# Antibody variants against an alphaproteobacterial N-acetyltransferase

The target is an N-acetyltransferase from Alphaproteobacteria, possibly a single domain of the protein. Its site combines a loop between two strands, the neighboring sheet and one face of a helix.

Target sequence: MGKSKGEPANRHPWGSVRDNPEFSRFELDIDGETALAYYRIDNDVMVFTSTQTPPKLRGQGVASELIRNALEFARARGLKVQGDCAFVADYVEKHPEYQDLLP

Starting antibody Fv: VH: QVQLVQSGAEVKKPGSSVKVSCKASGYTFTDYMMNWVRQAPGQGLEYLGIIDPEAGETNYNEKFKGRVTITADKSTSTAYMELSSLRSEDTAVYYCARTDKRSPDTETDEEVWGQGTMVTVSS VL: DVVMTQSPLSLPVTLGQPASISCRSSQSLYYPKGKYFLYWFQQRPGQSPRRLIYQASNRDSGVPDRFSGSGSGTDFTLKISRVEAEDVGVYYCMQIPQTPVTFGQGTKLEIK

Predicted complex (target, then binder):
Amino acid sequence: MGKSKGEPANRHPWGSVRDNPEFSRFELDIDGETALAYYRIDNDVMVFTSTQTPPKLRGQGVASELIRNALEFARARGLKVQGDCAFVADYVEKHPEYQDLLP
Amino acid sequence: QVQLVQSGAEVKKPGSSVKVSCKASGYTFTDYMMNWVRQAPGQGLEYLGIIDPEAGETNYNEKFKGRVTITADKSTSTAYMELSSLRSEDTAVYYCARTDKRSPDTETDEEVWGQGTMVTVSS
Amino acid sequence: DVVMTQSPLSLPVTLGQPASISCRSSQSLYYPKGKYFLYWFQQRPGQSPRRLIYQASNRDSGVPDRFSGSGSGTDFTLKISRVEAEDVGVYYCMQIPQTPVTFGQGTKLEIK
Repeated sequence: MGKSKGEPANRHPWGSVRDNPEFSRFELDIDGETALAYYRIDNDVMVFTSTQTPPKLRGQGVASELIRNALEFARARGLKVQGDCAFVADYVEKHPEYQDLLP
Repeated sequence: QVQLVQSGAEVKKPGSSVKVSCKASGYTFTDYMMNWVRQAPGQGLEYLGIIDPEAGETNYNEKFKGRVTITADKSTSTAYMELSSLRSEDTAVYYCARTDKRSPDTETDEEVWGQGTMVTVSS
Repeated sequence: DVVMTQSPLSLPVTLGQPASISCRSSQSLYYPKGKYFLYWFQQRPGQSPRRLIYQASNRDSGVPDRFSGSGSGTDFTLKISRVEAEDVGVYYCMQIPQTPVTFGQGTKLEIK
């Protein structure tokens, strides 16, 4: 009776990536864990400052999915992006569809 | 009834610290965020920061970086704001305010404010 | 910091007449899915602030329908269709999307 809405009996899918502007981060819930991508916004540039992927979720594409959605958010909001953390900088370098977001 | 009750007024000297409490009742303390806002006499509102009481995680207005500390005690359902190195311009009413924990797409209208705590900094 | 500029700063209004308060942000507050994290607060004399409008246009529970919010981009408006005596106070806009959270300087509404 206390299960989250829509939770399956055996396994539930990844949650949706959501923005938390009050803590300046994106969040992705998976299996009771949360992956995070922190940012600040300077003069219409979203600067990604760190990412945190729980050890149990590493190697599953979680950080990539989190950052992909964060970059789509930045595009939808008309922001440029800057990766002050290595993961995001590397991600943008490897994905041409997001290179137009670089200052 | 959801209620936030703050500690009483304080008179402080420059260079000292003040710690204001905000006791929550009528709801599950860890299900909501707690914010701190201040208002100097005759002036507007100024945001200090926020805490997620469940995890103890905070985010501060950079203007107060190094001087403000926000904490939460789950066992007493009480949030605290401490401001150090006080100056006369820190004289203000300090408010706690509970806000929705959920994302913008699920935000509700459940916002509640404490009654305010006057902090006077004078020599 | 995102600067929130309110106009007018002082608003004397005749009882029963409409009132309009403008809030302009120094940067766009657009948020995906047509949302704007722009909020309006009322502070009656001697009281704590009270949120009236969230996300630019949604009234909080218990807020009279004579209050309405509108706007987009950088320009937002709070309207009171018929001012009542209980509406005296200071009104603030606030933005969240860009840290730190910032408020407008306030608009003092008075009955003339």

Numbering is sequential along each chain. Initially, the heavy chain surrounds F23 in the target's loop, while the light chain reaches from target P21 to the helix residues F73, A76 and R77. All structures and binding changes here are computed, and none has been checked by experiment. Each design is built on, and compared with, the best one so far, called the reference.

## Design 1: heavy-chain M to Y at position 33; light-chain P to I at position 97

This pair is predicted to strengthen binding and becomes the reference. Heavy-chain Y33 keeps methionine's packing against target F23 and adds a hydrogen bond to N20, as suits a ring with a polar tip. Light-chain I97 rests against target R77, which proline only grazed. The pose shifts, and light-chain Q98 gains a hydrogen bond to R77 while some other light-chain contacts lapse. Either mutation could be responsible.

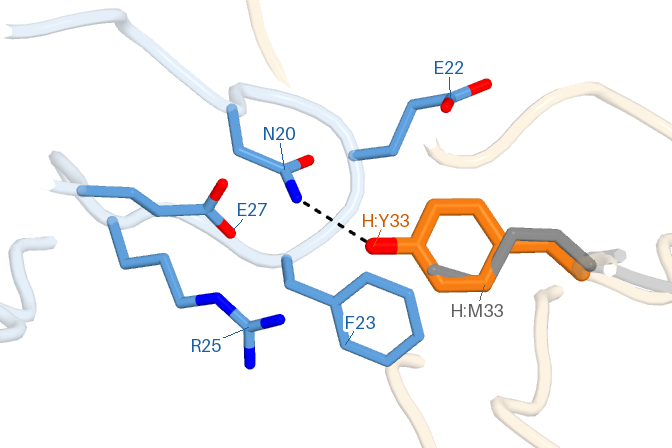
Heavy-chain M (gray, overlaid on the new pose) to Y (orange) at position 33, with target N20, E22 and F23 (blue). Throughout, dashed lines are the polar contacts of just the one model drawn; the text follows the consensus of the predictions, so the two can differ.

## Design 2: heavy-chain Y to R at position 32 and D to N at position 52

Predicted affinity is essentially unchanged, and the reference stays. Heavy-chain position 32 loses its packing against target M1, suggesting that this terminal contact matters little. At position 52, acid and amide both merely brush target F23.

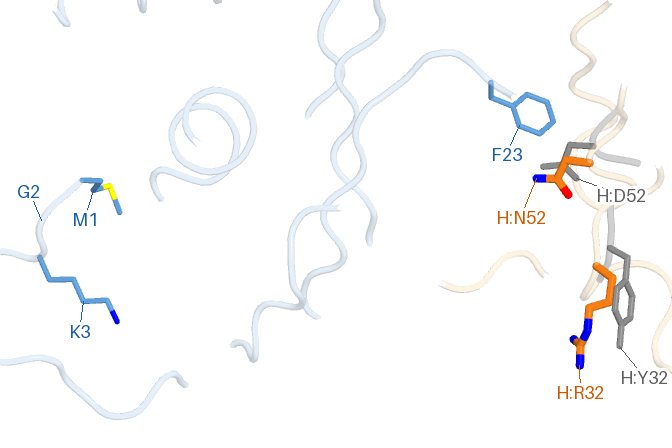
Heavy-chain Y to R at position 32 and D to N at position 52, with target M1 and F23.

## Design 3: heavy-chain R to A at position 102 and D to N at position 109

These mutations are computed to be neutral and are not kept. Heavy-chain R102 lay against target S4, and D109 skimmed G2 and K3. Neither replacement holds a steady contact, so the target's N-terminus again looks dispensable.

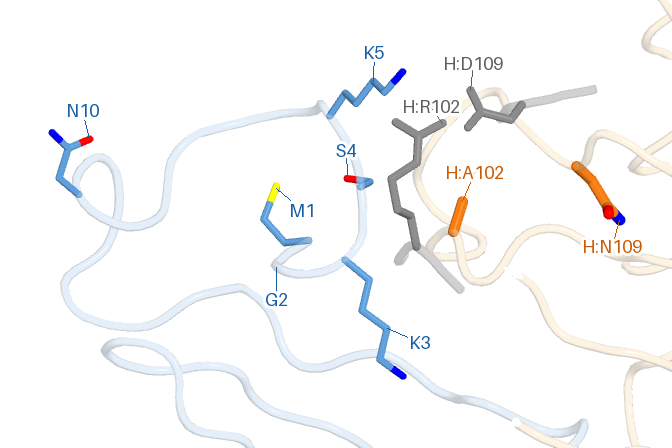
Heavy-chain R to A at position 102 and D to N at position 109, with target G2, K3 and S4.

## Design 4: heavy-chain Y to V at position 32 and R to H at position 102; light-chain I to Y at position 97 and Q to Y at position 98

Predicted affinity decreases, so the reference stands. Light-chain Y97 gains packing against target I41 and a hydrogen bond to R77, but Y98 loses glutamine's bond to R77. The heavy-chain mutations remove terminal contacts that seemed expendable before. Two adjacent rings may fit poorly here, since the pose shifts and the light chain loses packing against target F73 and A76.

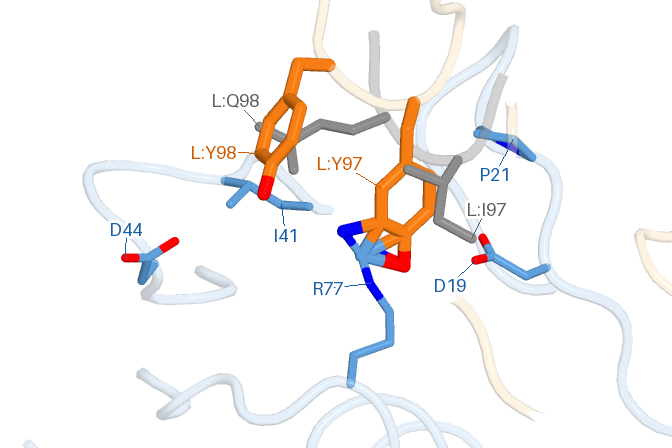
Light-chain I to Y at position 97 and Q to Y at position 98, with target I41 and R77.

## Design 5: heavy-chain D to N at positions 100 and 109; light-chain P to S at position 32 and I to E at position 96

The set is predicted to weaken binding greatly and is dropped. No reliable pose emerges, so only the old contacts offer clues. Light-chain P32 lay against target F73, and I96 sat near P21 and E22. A glutamate there could repel E22, though nothing isolates that effect.

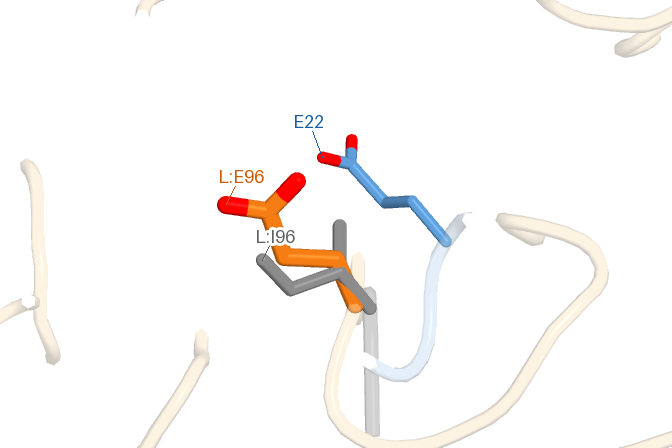
Light-chain I to E at position 96, overlaid on the reference pose, with target E22.

## Design 6: heavy-chain N to D at position 59 and E to M at position 110

Predicted affinity decreases sharply, and both mutations are discarded. The variant cannot be placed with confidence. Heavy-chain N59 hydrogen-bonded to the backbone of target E22, whereas E110 had no stable contact. Aspartate at position 59 is the likelier cause, as it trades a hydrogen-bond donor for negative charge beside an acid.

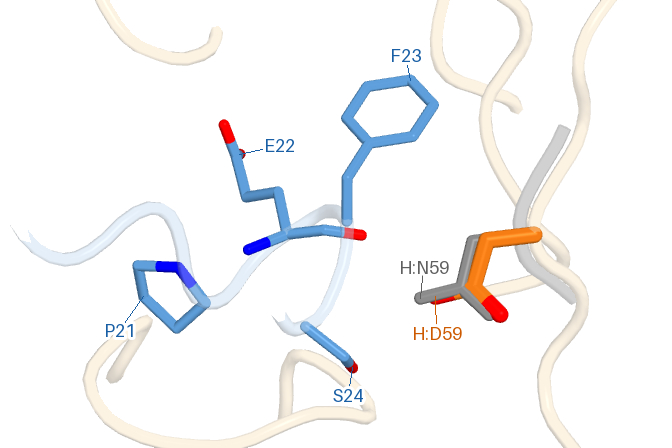
Heavy-chain N to D at position 59, overlaid on the reference pose, with target E22, F23 and S24.

## Design 7: heavy-chain P to Y at position 104; light-chain V to F at position 101

The combination is computed to be favorable and becomes the reference. Light-chain F101 packs against target P21 and E22, plausibly filling space that valine could not reach. Heavy-chain Y104 only grazes target D19, where proline had no steady contact. In the shifted pose, heavy-chain Y33 also meets E22. The contacts point toward F101 without separating the two mutations.

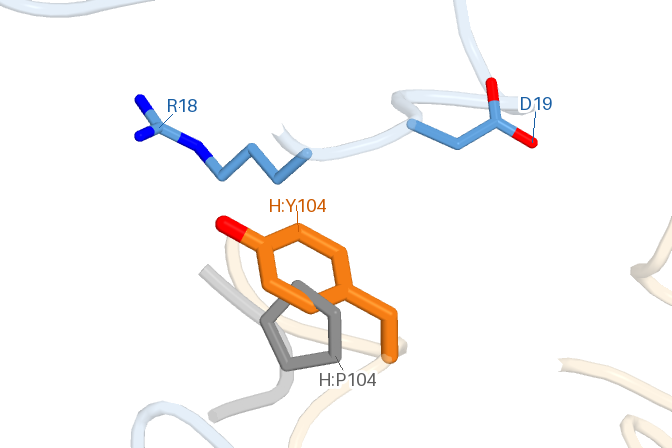
Heavy-chain P to Y at position 104, with target R18 and D19.

## Design 8: heavy-chain I to T at position 51, D to I at position 52, E to R at position 57 and T to Q at position 106

This design is computed to be strongly unfavorable and is set aside. It yields no dependable pose. Heavy-chain E57 formed a salt bridge with target R25, hydrogen-bonded to Y38 and, like D52, packed against F23. Arginine would put positive charge opposite R25, a plausible explanation, although the other mutations may contribute.

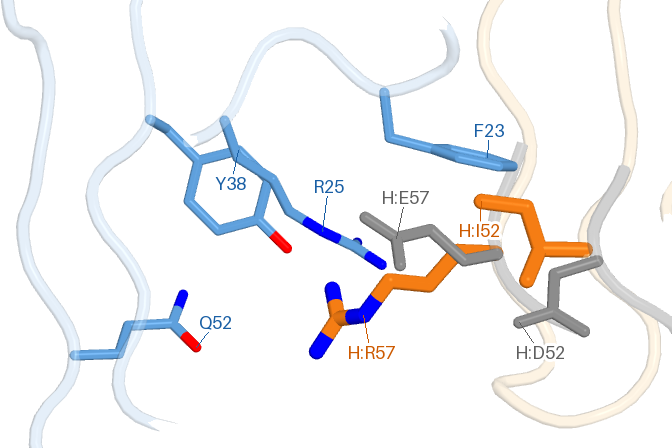
Heavy-chain E to R at position 57 and D to I at position 52, overlaid on the reference pose, with target F23, R25 and Y38.

## Design 9: heavy-chain S to D at position 103; light-chain K to A at position 33

Predicted binding stays about level, leaving the reference in place. Heavy-chain position 103 exchanges a faint contact with target E22 for one with A9, and light-chain position 33 remains unengaged. Gains and losses elsewhere in the shifted pose may cancel.

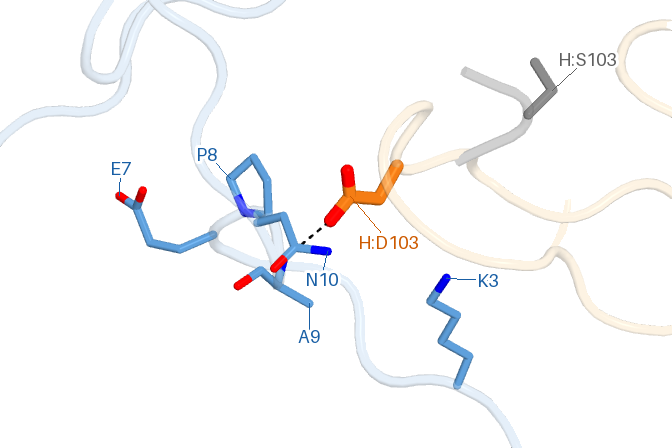
Heavy-chain S to D at position 103, with the old binder overlaid on the new pose, and target P8, A9 and N10.

## Design 10: light-chain Y to F at position 31 and K to I at position 35

No clear change in affinity is predicted, and neither mutation is retained. Lacking the hydroxyl, light-chain F31 loses a hydrogen bond to the backbone of target D19. Its ring packs against W14, D19 and F73, which may compensate. Position 35 has no lasting contact with either side chain.

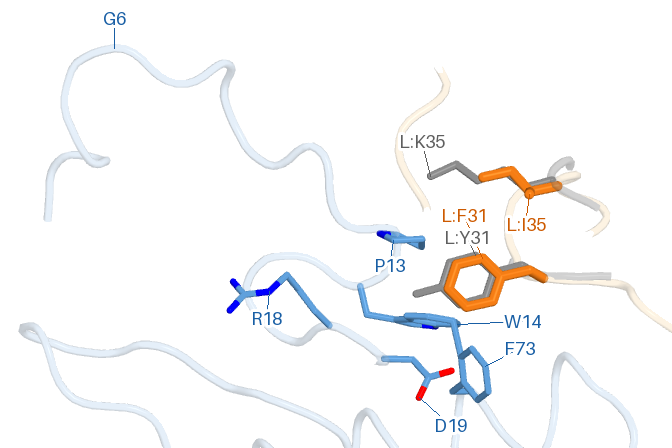
Light-chain Y to F at position 31 and K to I at position 35, with target W14, D19 and F73.

## Design 11: light-chain I to R at position 96 and T to M at position 99

Predicted affinity increases, making this the reference. Local contacts do not explain why: light-chain R96, like isoleucine, just brushes target P21, and M99 keeps threonine's packing against E22 but loses its hydrogen bond to S24. The benefit may be indirect, since heavy-chain N59 now bonds to S24, while light-chain Q27 and the S28 backbone bond to target R77.

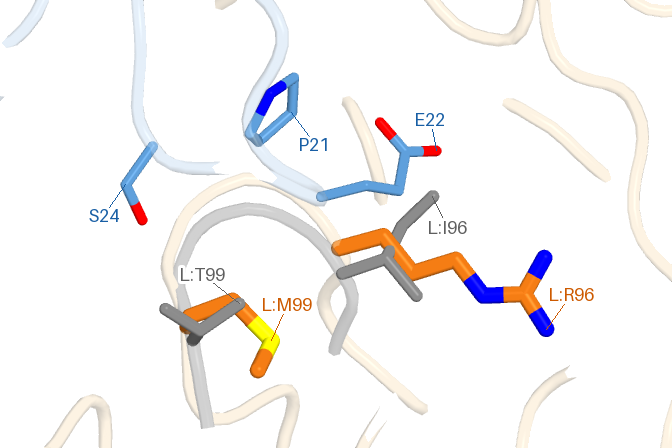
Light-chain I to R at position 96 and T to M at position 99, with target P21, E22 and S24.

## Design 12: heavy-chain D to S at position 52; light-chain F to S at position 101

The two serines are predicted to weaken binding and are not adopted. Heavy-chain S52 still lies against target F23, but light-chain S101 gives up the ring's packing against P21 and E22. Heavy-chain Y33 also loses E22. Together with design 7, this suggests that bulk at position 101 matters.

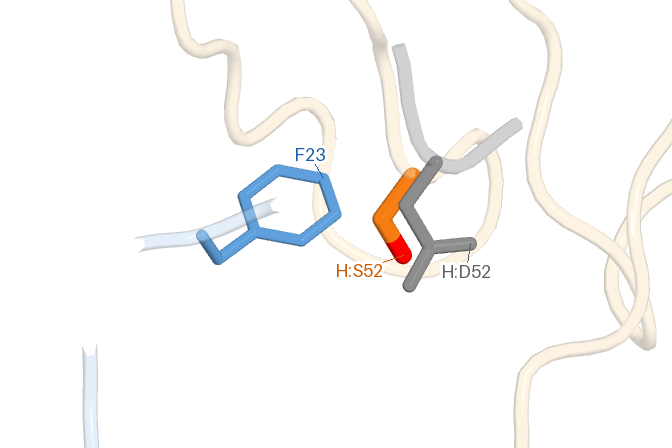
Heavy-chain D to S at position 52, with target F23.

## Design 13: heavy-chain Y to V at position 33 and I to W at position 51; light-chain Q to N at position 27 and S to K at position 28

Together these are computed to be unfavorable, and the reference holds. Heavy-chain V33 retains target F23 but loses N20 and E22, while position 51 stays marginal. The shorter light-chain N27 no longer bonds to target R77, although K28 preserves its own backbone bond. New salt bridges elsewhere apparently fail to offset these losses.

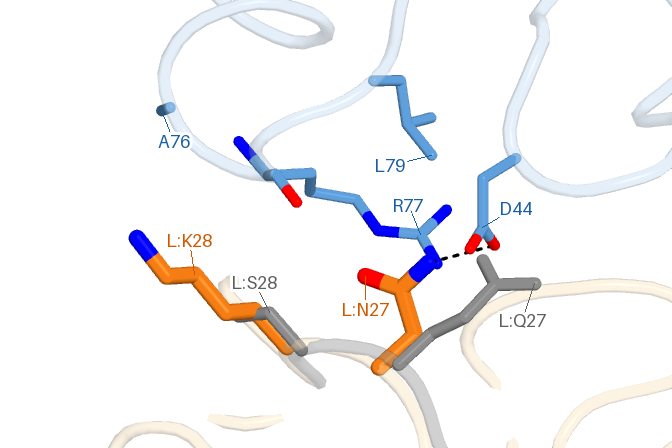
Light-chain Q to N at position 27 and S to K at position 28, with target D44 and R77.

## Design 14: light-chain P to L at position 32 and I to L at position 97

Predicted affinity decreases, so both leucines are dropped. Light-chain positions 32 and 97 still pack against target F73 and R77, respectively. However, light-chain Q27 and S28 lose their hydrogen bonds to R77, suggesting that a change in side-chain shape can disturb nearby polar contacts.

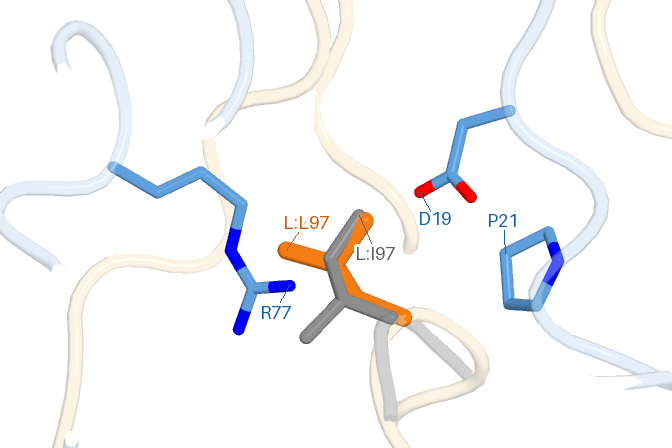
Light-chain I to L at position 97, with target D19, P21 and R77.

## Design 15: heavy-chain Y to K at position 33; light-chain Y to F at position 31

This pair is predicted to weaken binding and is not carried forward. Heavy-chain K33 keeps target F23 but loses the N20 hydrogen bond and E22 packing. Light-chain F31 again forfeits its bond to target D19. Because design 10 tolerated F31, the lysine is the likelier cause.

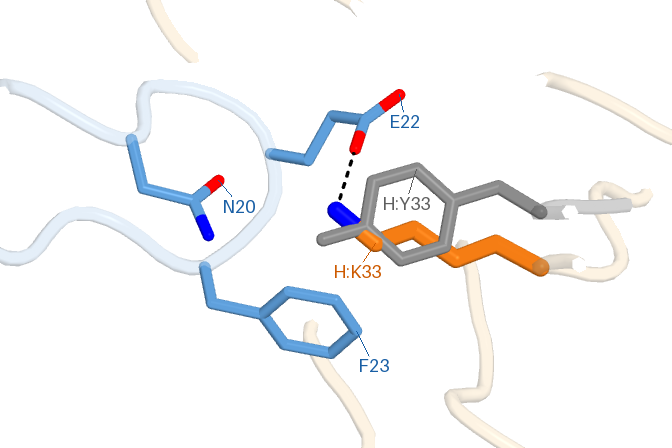
Heavy-chain Y to K at position 33, with target N20, E22 and F23.

## Design 16: heavy-chain D to N at position 52 and R to K at position 102; light-chain P to S at position 32 and K to I at position 35

Predicted affinity increases, and all four mutations enter the reference. The contacts offer no explanation. Heavy-chain N52 and light-chain S32 pack against target F23 and F73 as their predecessors did, and the other two positions remain unengaged. The result does suggest that S32 alone did not cause the large loss in design 5.

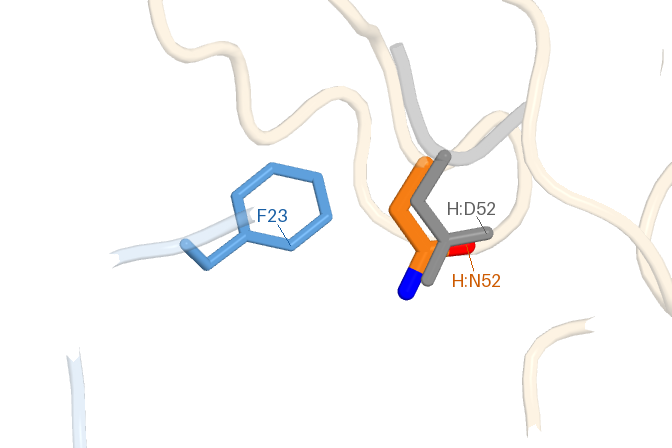
Heavy-chain D to N at position 52, with target F23.

## Design 17: heavy-chain Y to L at position 33 and T to M at position 58; light-chain I to Q at position 97 and M to Y at position 99

The set is computed to be highly unfavorable, and the reference remains. Heavy-chain L33 packs against target E22 and F23 but cannot hydrogen-bond to N20. Light-chain Q97 still meets target R77, while neighboring Q98 loses its bond to that residue. The other two positions stay peripheral. The lost bonds probably contribute but may not explain so large a drop.

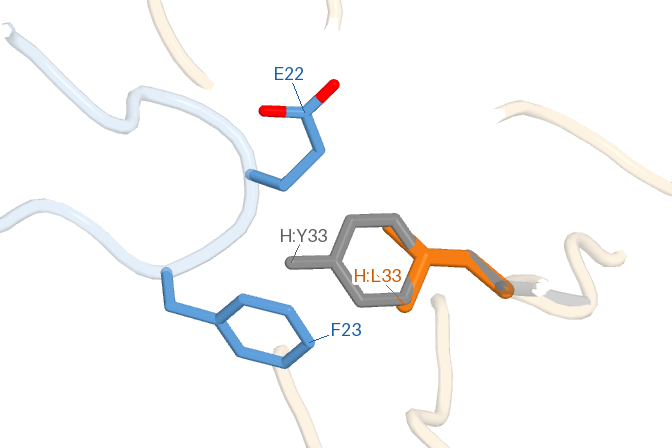
Heavy-chain Y to L at position 33, with the old binder overlaid on the new pose, and target E22 and F23.

## The resulting antibody and its interface

Design 16 ranks best overall, with predicted binding far stronger than the start. It combines the mutations of designs 1, 7, 11 and 16.

Final sequence: VH: QVQLVQSGAEVKKPGSSVKVSCKASGYTFTDYYMNWVRQAPGQGLEYLGIINPEAGETNYNEKFKGRVTITADKSTSTAYMELSSLRSEDTAVYYCARTDKKSYDTETDEEVWGQGTMVTVSS VL: DVVMTQSPLSLPVTLGQPASISCRSSQSLYYSKGIYFLYWFQQRPGQSPRRLIYQASNRDSGVPDRFSGSGSGTDFTLKISRVEAEDVGVYYCMQRIQMPFTFGQGTKLEIK

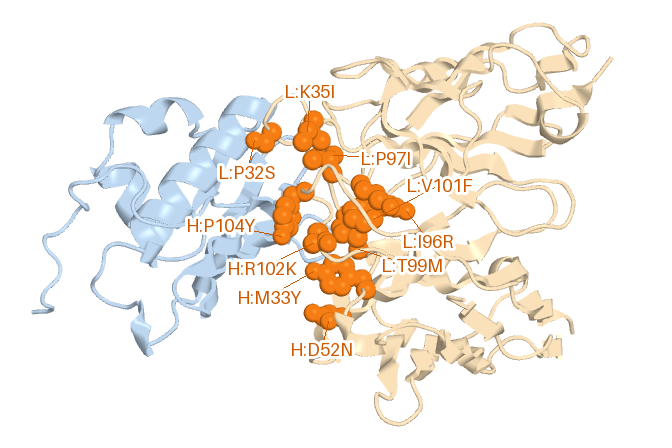
The final complex, with the target pale blue, the antibody pale orange and side chains that differ from the start as orange spheres.

Around the target's loop, the predictions favor aromatic packing supported by polar contacts. Heavy-chain Y33 covers target E22 and F23 while bonding to N20, and every design replacing it ranks lower. Light-chain F101 supplies bulk against target P21 and E22. Heavy-chain position 57 favors an acid facing target R25 and Y38, and position 59 a neutral amide for the E22 backbone and S24.

At the helix, the predictions favor a light-chain ring at position 31 against target F73, with light-chain I97 packing against target R77 and Q27, Q98 and the S28 backbone hydrogen-bonding to it. Contacts with the target's N-terminus appear to add little.

Because every design combines mutations, these preferences remain inferences. The predictions argue against new negative charge near target E22, positive charge opposite R25, a small side chain at light-chain position 101, and mutations that keep packing but sacrifice hydrogen bonds to target N20 or R77.